Substitutions in a minibinder against an HxlR family transcriptional regulator

The target is an HxlR family transcriptional regulator from Mycobacterium sp. 852002-50816_SCH5313054-b.

Target sequence: MALLDLLGRRWAMRVIWELRADELTFRQLQQRCSGVSASALNSRLRELREAGILGRGTDGYRLTEEGRSLLQAYEPLGRWAKRWARRQAGVAV

Starting binder sequence: NKFFEILKKKEELKKEIKAFLDENFDKYRKYLEKAFGRPLSDKTVRKIFDFMAGNLASDLLYKSNLSPEEKKALDEIDEIQDKLQ

Folding the sequences together gives this model.
């Protein structure tokens, strides 16, 4: 599966984001990816591992060097998302 | 019907995110080319932007205070869009 097509799949980019700081188990990822089914998460993790984006560490899944390169694209989006959330709360006040 | 209400919200948010990515096009191209290990065409970069914007839009909507019906609608939208890619 081409990396481009995988990045378009539901939850693929979210999993990359959640692995930004720590190794996480399947259960921890499922808890952080609110709404994901076990079947969908299992499929995404397999596909991401086969594409070389994540691997298995001692205590869970971890990003590879390639996975961390993709994570760099997300960091400015993280700040954008935080500003967006503040605008929503401000409108509600 | 909640499906169309949520679809409209997602598309509006996706448009905002794509505008941000477009304002930062060269920076994101550099990040993506590093991750892919090769040059990427403008067409390919914009396709990745569409994926990034769609995924982030869904994540942000999931974190908002959606009713169960609204969450179901978002799930249906995401499932359809995933099959269409």
């Amino acid at each position: 599966m081409a990396l481009l097509d995988l990045l378009g799949r539901r939850w693929a980019m979210r999993v990359i984001w959640e692995l930004r700081a720590d190794e996480l188990t399947f259960r921890q990822l499922q808890q952080r990816c609110s709404g994901v089914s076990a079947s969908a998460l299992n499929s995404r993790l397999r596909e991401l591992r086969e594409a070389g984006i994540l691997g298995r560490g001692t205590d869970g899944y971890r990003l590879t060097e390639e996975g961390r390169s993709l994570l760099q694209a997300y960091e400015p989006l993280g700040r954008w998302a935080k500003r967006w959330a503040r605008r929503q709360a401000g409108v509600a006040v | 019907n909640k499906f169309f209400e949520i679809l409209k919200k997602k598309e509006e948010l996706k448009k905002e995110i794509k505008a941000f990515l477009d304002e930062n096009f060269d920076k994101y191209r550099k990040y993506l080319e590093k991750a892919f290990g090769r040059p990427l065409s403008d067409k390919t970069v914009r396709k990745i932007f569409d994926f990034m914007a769609g995924n982030l839009a869904s994540d942000l909507l999931y974190k908002s205070n959606l009713s169960p019906e609204e969450k179901k609608a978002l799930d249906e939208i995401d499932e359809i869009q995933d099959k269409l890619q």

All structures and binding outcomes described here are computed predictions, and none has been measured.

Trial 1 changes the binder's arginine 38 to lysine, at a loop position with no lasting target contact. With the starting design as the baseline, predicted affinity stays level. Lys38 makes no stable contact either, so exchanging these positive side chains probably matters little to the interface.

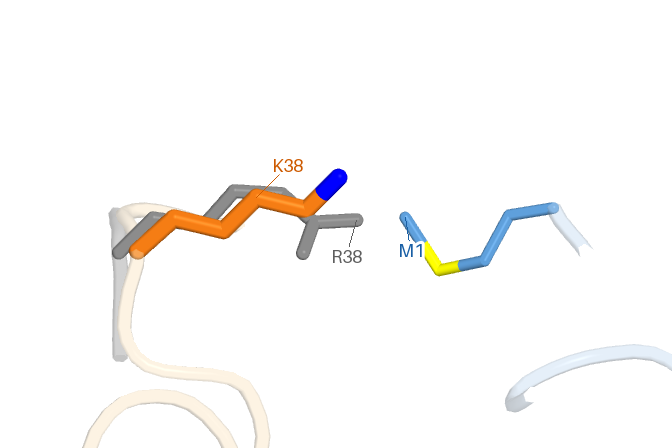
Arginine 38 to lysine, with the old side chain in gray, the new one in orange and the target's Met1 in blue. Dashes in these pictures mark polar contacts in a single prediction; the text counts only contacts that most of the models share.

Trial 2 changes aspartate 82 to leucine in binder helix 4. Asp82 rests against the target's Arg9, forms a salt bridge with it and hydrogen bonds to the backbone of Arg10. The expectation is that this substitution weakens binding. Leu82 still touches Arg9 but can make neither polar interaction, which likely explains the loss.

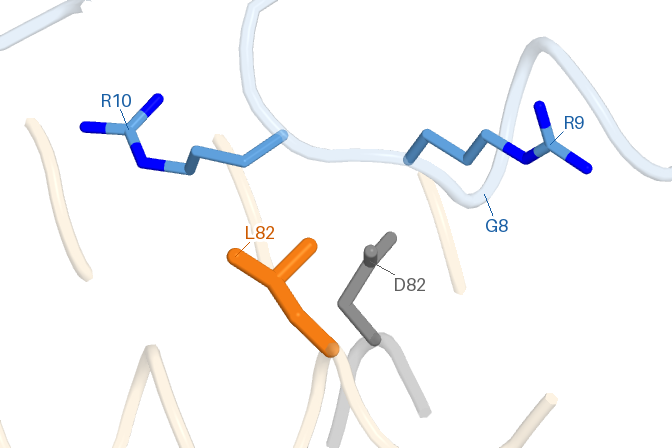
Aspartate 82 to leucine, with the target's Gly8, Arg9 and Arg10.

Trial 3 changes lysine 47 to arginine in binder helix 3, where Lys47 lies against the target's Leu4. The substitution is predicted to leave the binder about as potent at binding as before. Arg47 keeps that contact and adds a salt bridge to the target's Asp5, whose benefit may be offset by stripping water from the charges.

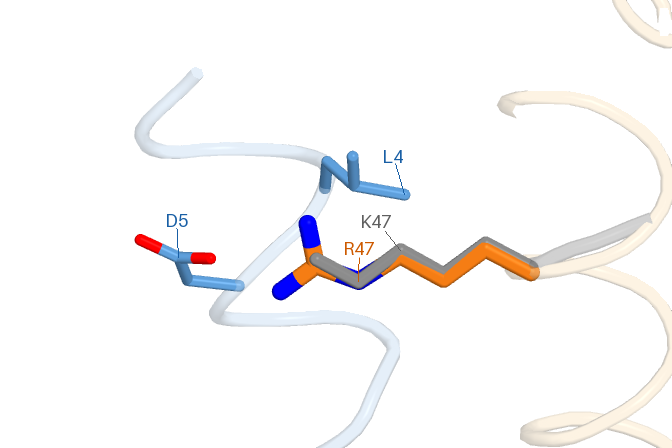
Lysine 47 to arginine, with the target's Leu4 and Asp5.

Trial 4 changes methionine 52 to phenylalanine in binder helix 3. Met52 touches the target's Met13 and Tyr74. The substitution pushes predicted binding sharply upward and is carried forward. Phe52 keeps both contacts and reaches the target's Leu77, suggesting that a rigid ring fills this hydrophobic patch more fully. The binder's Asn55 also gains a hydrogen bond to the target's Gly8 backbone and contact with Arg10, while binder Leu13 loses target Trp80.

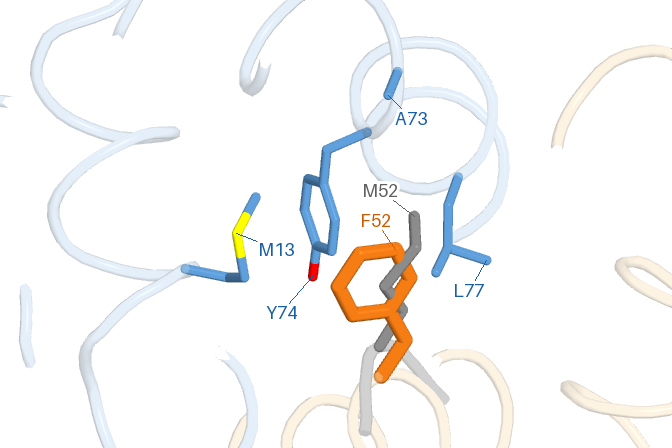
Methionine 52 to phenylalanine, with the target's Met13, Tyr74 and Leu77.

Trial 5 changes tyrosine 62 to histidine in binder helix 3. Tyr62 lies against the target's loop residues Ser34 and Gly35. Predicted binding is far worse than that of the best design so far. His62 leaves those residues and only grazes the target's Arg10, and the binder's Tyr28 and Asn55 lose their hydrogen bonds to the target backbone. These losses may outweigh the contacts gained elsewhere.

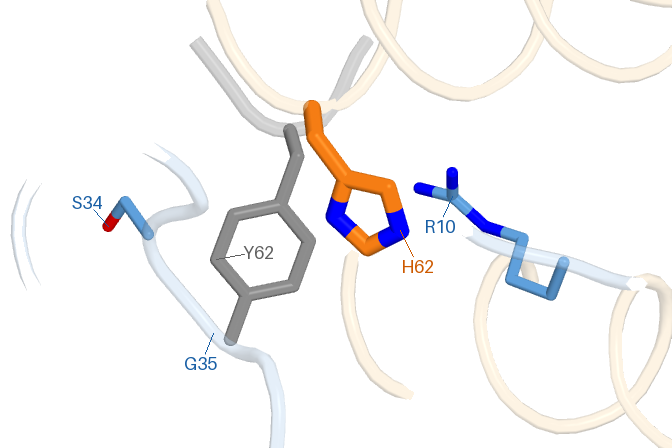
Tyrosine 62 to histidine, with the target's Arg10, Ser34 and Gly35.

Trial 6 changes glutamate 16 to lysine and leucine 60 to valine. Glu16, in binder helix 1, touches the target's Trp80, while Leu60, in helix 3, touches its Ala81 and Trp84. Against the best design so far, the pair lowers predicted affinity. Lys16 only brushes Trp84, and Val60 keeps the same partners. Either the reversed charge or the shorter hydrophobic side chain could be responsible.

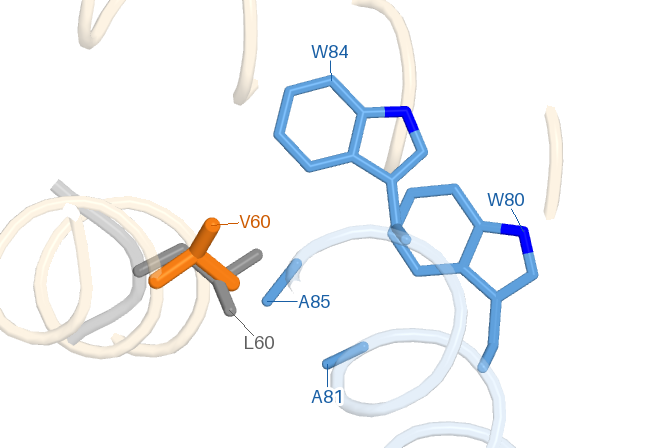
Leucine 60 to valine, with the target's Trp80, Ala81 and Trp84.

Trial 7 changes phenylalanine 20 to tyrosine and tyrosine 31 to phenylalanine. Phe20, in binder helix 1, covers the target's Pro76, Leu77 and Trp80, and Tyr31, in helix 2, meets its Gln72 and Ala73. The expectation is that binding stays essentially unchanged. Tyr20 lets go of Pro76, while Phe31 sits on Ala73 and Pro76, so one ring may compensate for the other.

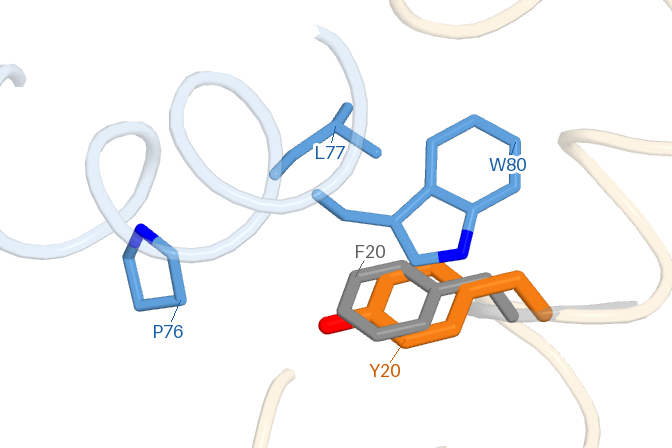
Phenylalanine 20 to tyrosine, with the target's Pro76, Leu77 and Trp80.

Trial 8 changes phenylalanine 36 to methionine and tyrosine 62 to valine. Phe36, in binder helix 2, contacts the target's Leu3, Leu4 and Leu7, and Tyr62 its Ser34 and Gly35. As modelled, the pair leaves the binder about as potent as the best design so far. Met36 retains only Leu3 and Val62 only Ser34. Neither ring seems essential, perhaps because smaller nonpolar side chains preserve enough packing.

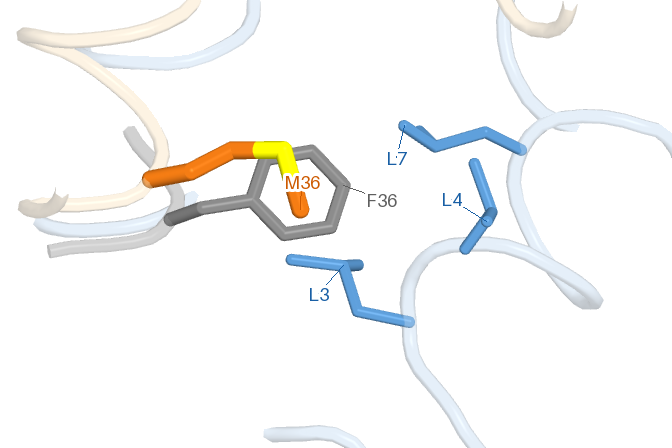
Phenylalanine 36 to methionine, with the target's Leu3, Leu4 and Leu7.

Trial 9 changes leucine 13 to alanine and aspartate 82 to methionine. Leu13, in binder helix 1, touches the target's Trp84, and Asp82 makes polar contacts with its Arg9 and Arg10. Together they push predicted binding steeply downward. Ala13 still meets Trp84 and Met82 still meets Arg9, but the salt bridge and backbone hydrogen bond disappear. That probably hurts as in trial 2, and the smaller alanine may add to the cost.

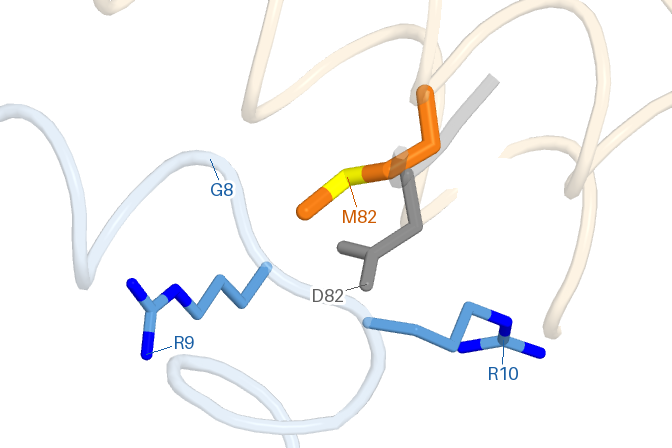
Aspartate 82 to methionine, with the target's Gly8, Arg9 and Arg10.

Trial 10 changes phenylalanine 20 to tryptophan and phenylalanine 36 to alanine. The former lies on the target's Pro76, Leu77 and Trp80, the latter on its Leu3, Leu4 and Leu7. Computed binding is worse than that of the best design so far. Trp20 keeps the same partners, whereas Ala36 hardly reaches Leu3. Uncovering the target's leucines is a plausible cause, though neither substitution is tested alone.

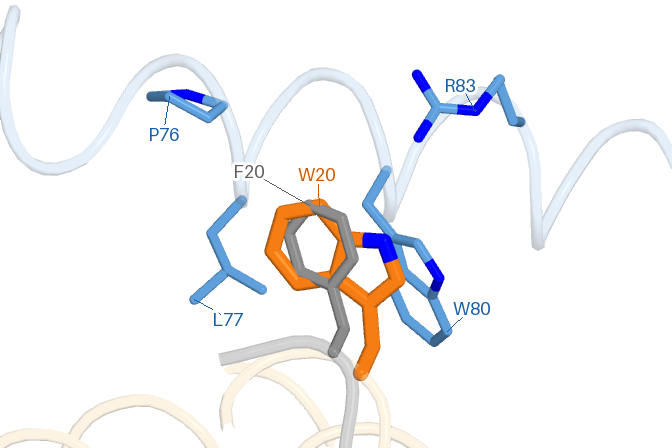
Phenylalanine 20 to tryptophan, with the target's Pro76, Leu77, Trp80 and Arg83.

Trial 11 changes isoleucine 17 to tryptophan in binder helix 1. Ile17 sits against the target's Leu77 and Trp80. Relative to the best design so far, the substitution greatly lowers predicted affinity. The variant cannot be placed reliably on the target, so its contacts are unknown. The indole ring may simply be too large for the space.

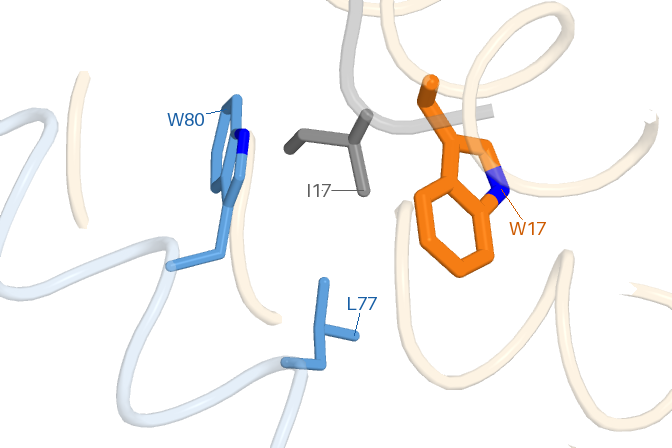
Isoleucine 17 to tryptophan, with the variant overlaid on the earlier design's pose beside the target's Leu77 and Trp80.

Trial 12 changes glutamate 16 to leucine, where the binder touches the target's Trp80. The prediction is that binding stays about the same. Leu16 only skims the target's Trp84, which suggests that neither the glutamate's charge nor its packing contributes much.

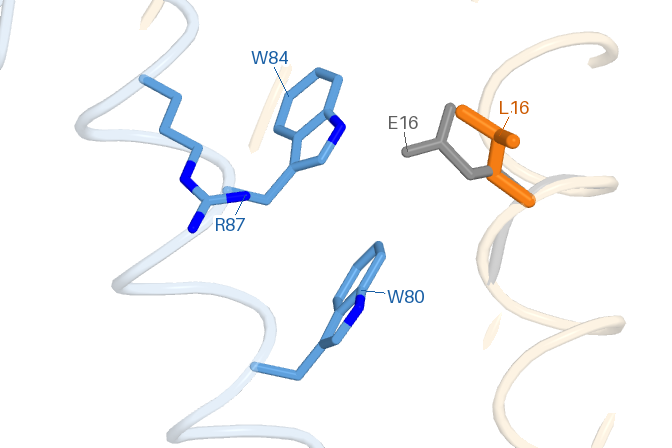
Glutamate 16 to leucine, with the target's Trp80, Trp84 and Arg87.

Trial 13 changes phenylalanine 36 to valine, replacing the ring that lies on the target's Leu3, Leu4 and Leu7. The binder is expected to remain about as potent as the best design so far. Val36 holds only Leu3, but the binder's Phe52 now reaches Leu7 and may make up for some of the lost packing.

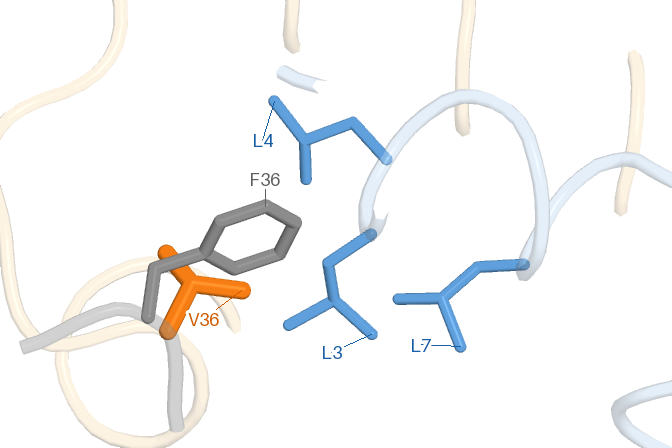
Phenylalanine 36 to valine, with the target's Leu3, Leu4 and Leu7.

Trial 14 changes leucine 56 to serine in binder helix 3. Leu56 nestles among the target's Leu77, Trp80 and Ala81. The substitution drives predicted binding far downward. Ser56 makes only faint contact with the target's Tyr74 and Leu77, and binder Leu21 loses its contact with Leu77. A small polar side chain probably leaves a gap in this hydrophobic region.

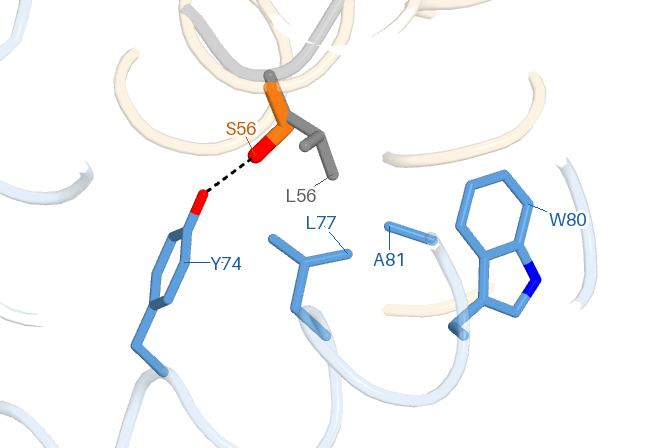
Leucine 56 to serine, with the target's Tyr74, Leu77, Trp80 and Ala81.

Trial 15 changes tyrosine 31 to tryptophan, where the binder meets the target's Gln72 and Ala73. Predicted binding is worse than that of the best design so far. Trp31 lies on the target's Ala73 and Pro76. Phe31 has those same partners in trial 7 without a net penalty, so tryptophan's bulk may be the difficulty.

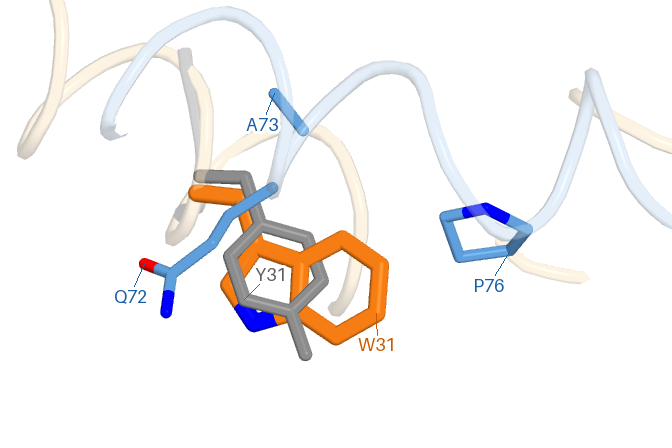
Tyrosine 31 to tryptophan, with the target's Gln72, Ala73 and Pro76.

Trial 16 changes tyrosine 31 to tryptophan and lysine 63 to glutamine. Tyr31 touches the target's Gln72 and Ala73, and Lys63, in binder helix 3, sits near the like charge of the target's Arg14. With the best design so far as the baseline, the pair lowers predicted affinity. Trp31 settles as before, and Gln63 scarcely contacts Arg14. Removing the repulsion apparently fails to offset the tryptophan.

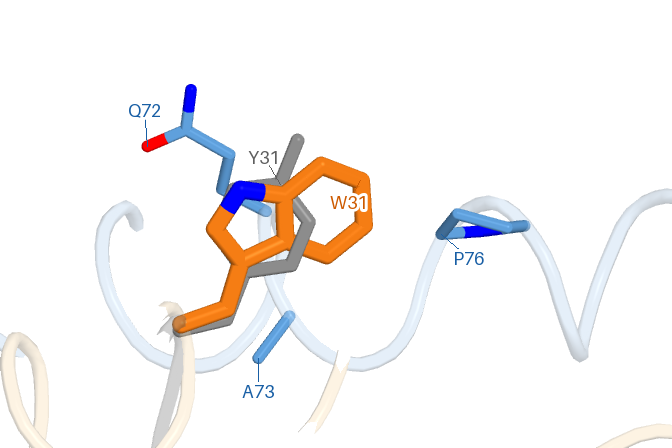
Tyrosine 31 to tryptophan in the paired variant, with the target's Gln72, Ala73 and Pro76.

Trial 17 changes tyrosine 31 to glutamate, again replacing the ring beside the target's Gln72 and Ala73. The expectation is that this strengthens binding, and the substitution is carried forward. Glu31 touches only Ala73, and the binder's Tyr28 loses its packing against the target's Ala73 and Pro76. The contacts do not explain the gain, though a negative charge may suit this arginine-rich target.

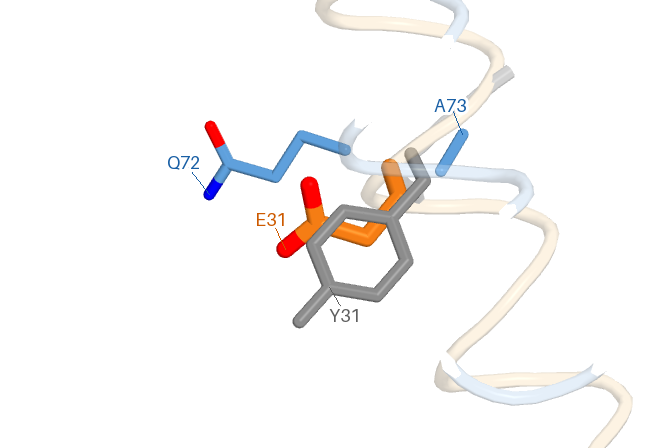
Tyrosine 31 to glutamate, with the target's Gln72 and Ala73.

Trial 18 changes tyrosine 28 to histidine and phenylalanine 36 to isoleucine, both in binder helix 2. In the best design so far, Tyr28 hydrogen bonds to the backbone of the target's Leu77, and Phe36 touches its Leu3 and Leu7. The pair is predicted to make the binder more potent, and both are kept. His28 rests on the target's Pro76 and Ile36 on its Leu3 and Leu4, while binder Leu13 and Phe52 gain target Trp80 and Leu7, respectively. Smaller side chains may let the helices settle better, but neither substitution can be credited alone.

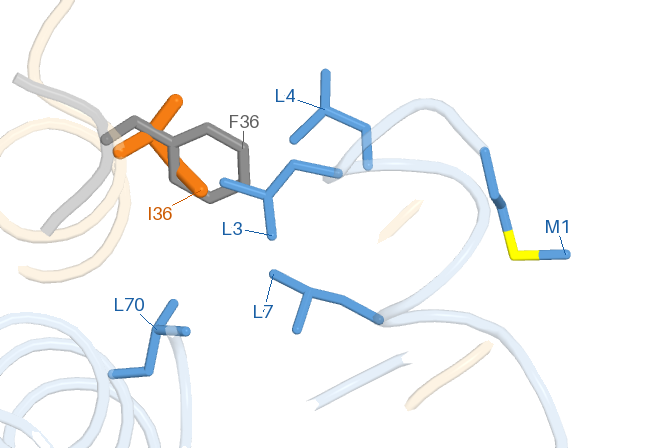
Phenylalanine 36 to isoleucine, with the target's Leu3, Leu4, Leu7 and Leu70.

The best design overall combines methionine 52 to phenylalanine, tyrosine 31 to glutamate, tyrosine 28 to histidine and phenylalanine 36 to isoleucine. It is predicted to bind far better than the starting design, through a confidently modelled interface.

Final binder sequence: NKFFEILKKKEELKKEIKAFLDENFDKHRKELEKAIGRPLSDKTVRKIFDFFAGNLASDLLYKSNLSPEEKKALDEIDEIQDKLQ

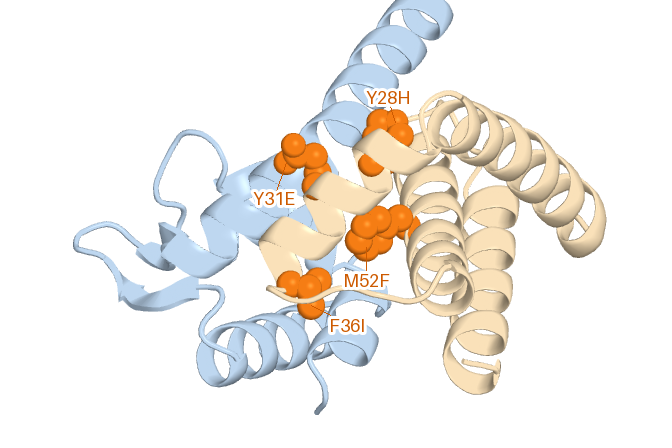
The whole final complex, with the target in pale blue, the binder in pale orange and the side chains that differ from the start as orange spheres.

The predictions favor a binder that closely covers the target's hydrophobic surface around Met13, Tyr74, Leu77 and Trp80. On the binder, that means phenylalanine at 52, leucine at 56 and isoleucine at 17, with an aromatic ring at 20 alongside. They also favor aspartate at 82, facing the target's Arg9, and tyrosine or possibly valine at 62, against its Ser34. Along binder helix 2, they prefer glutamate at 31, and histidine at 28 together with isoleucine at 36, a position that accepts several medium-sized nonpolar side chains.

The predictions argue against tryptophan at binder positions 17 or 31, serine at 56, histidine at 62 and nonpolar replacements at 82. Swapping lysine and arginine at 38 or 47 brings no computed benefit, even where it adds a salt bridge.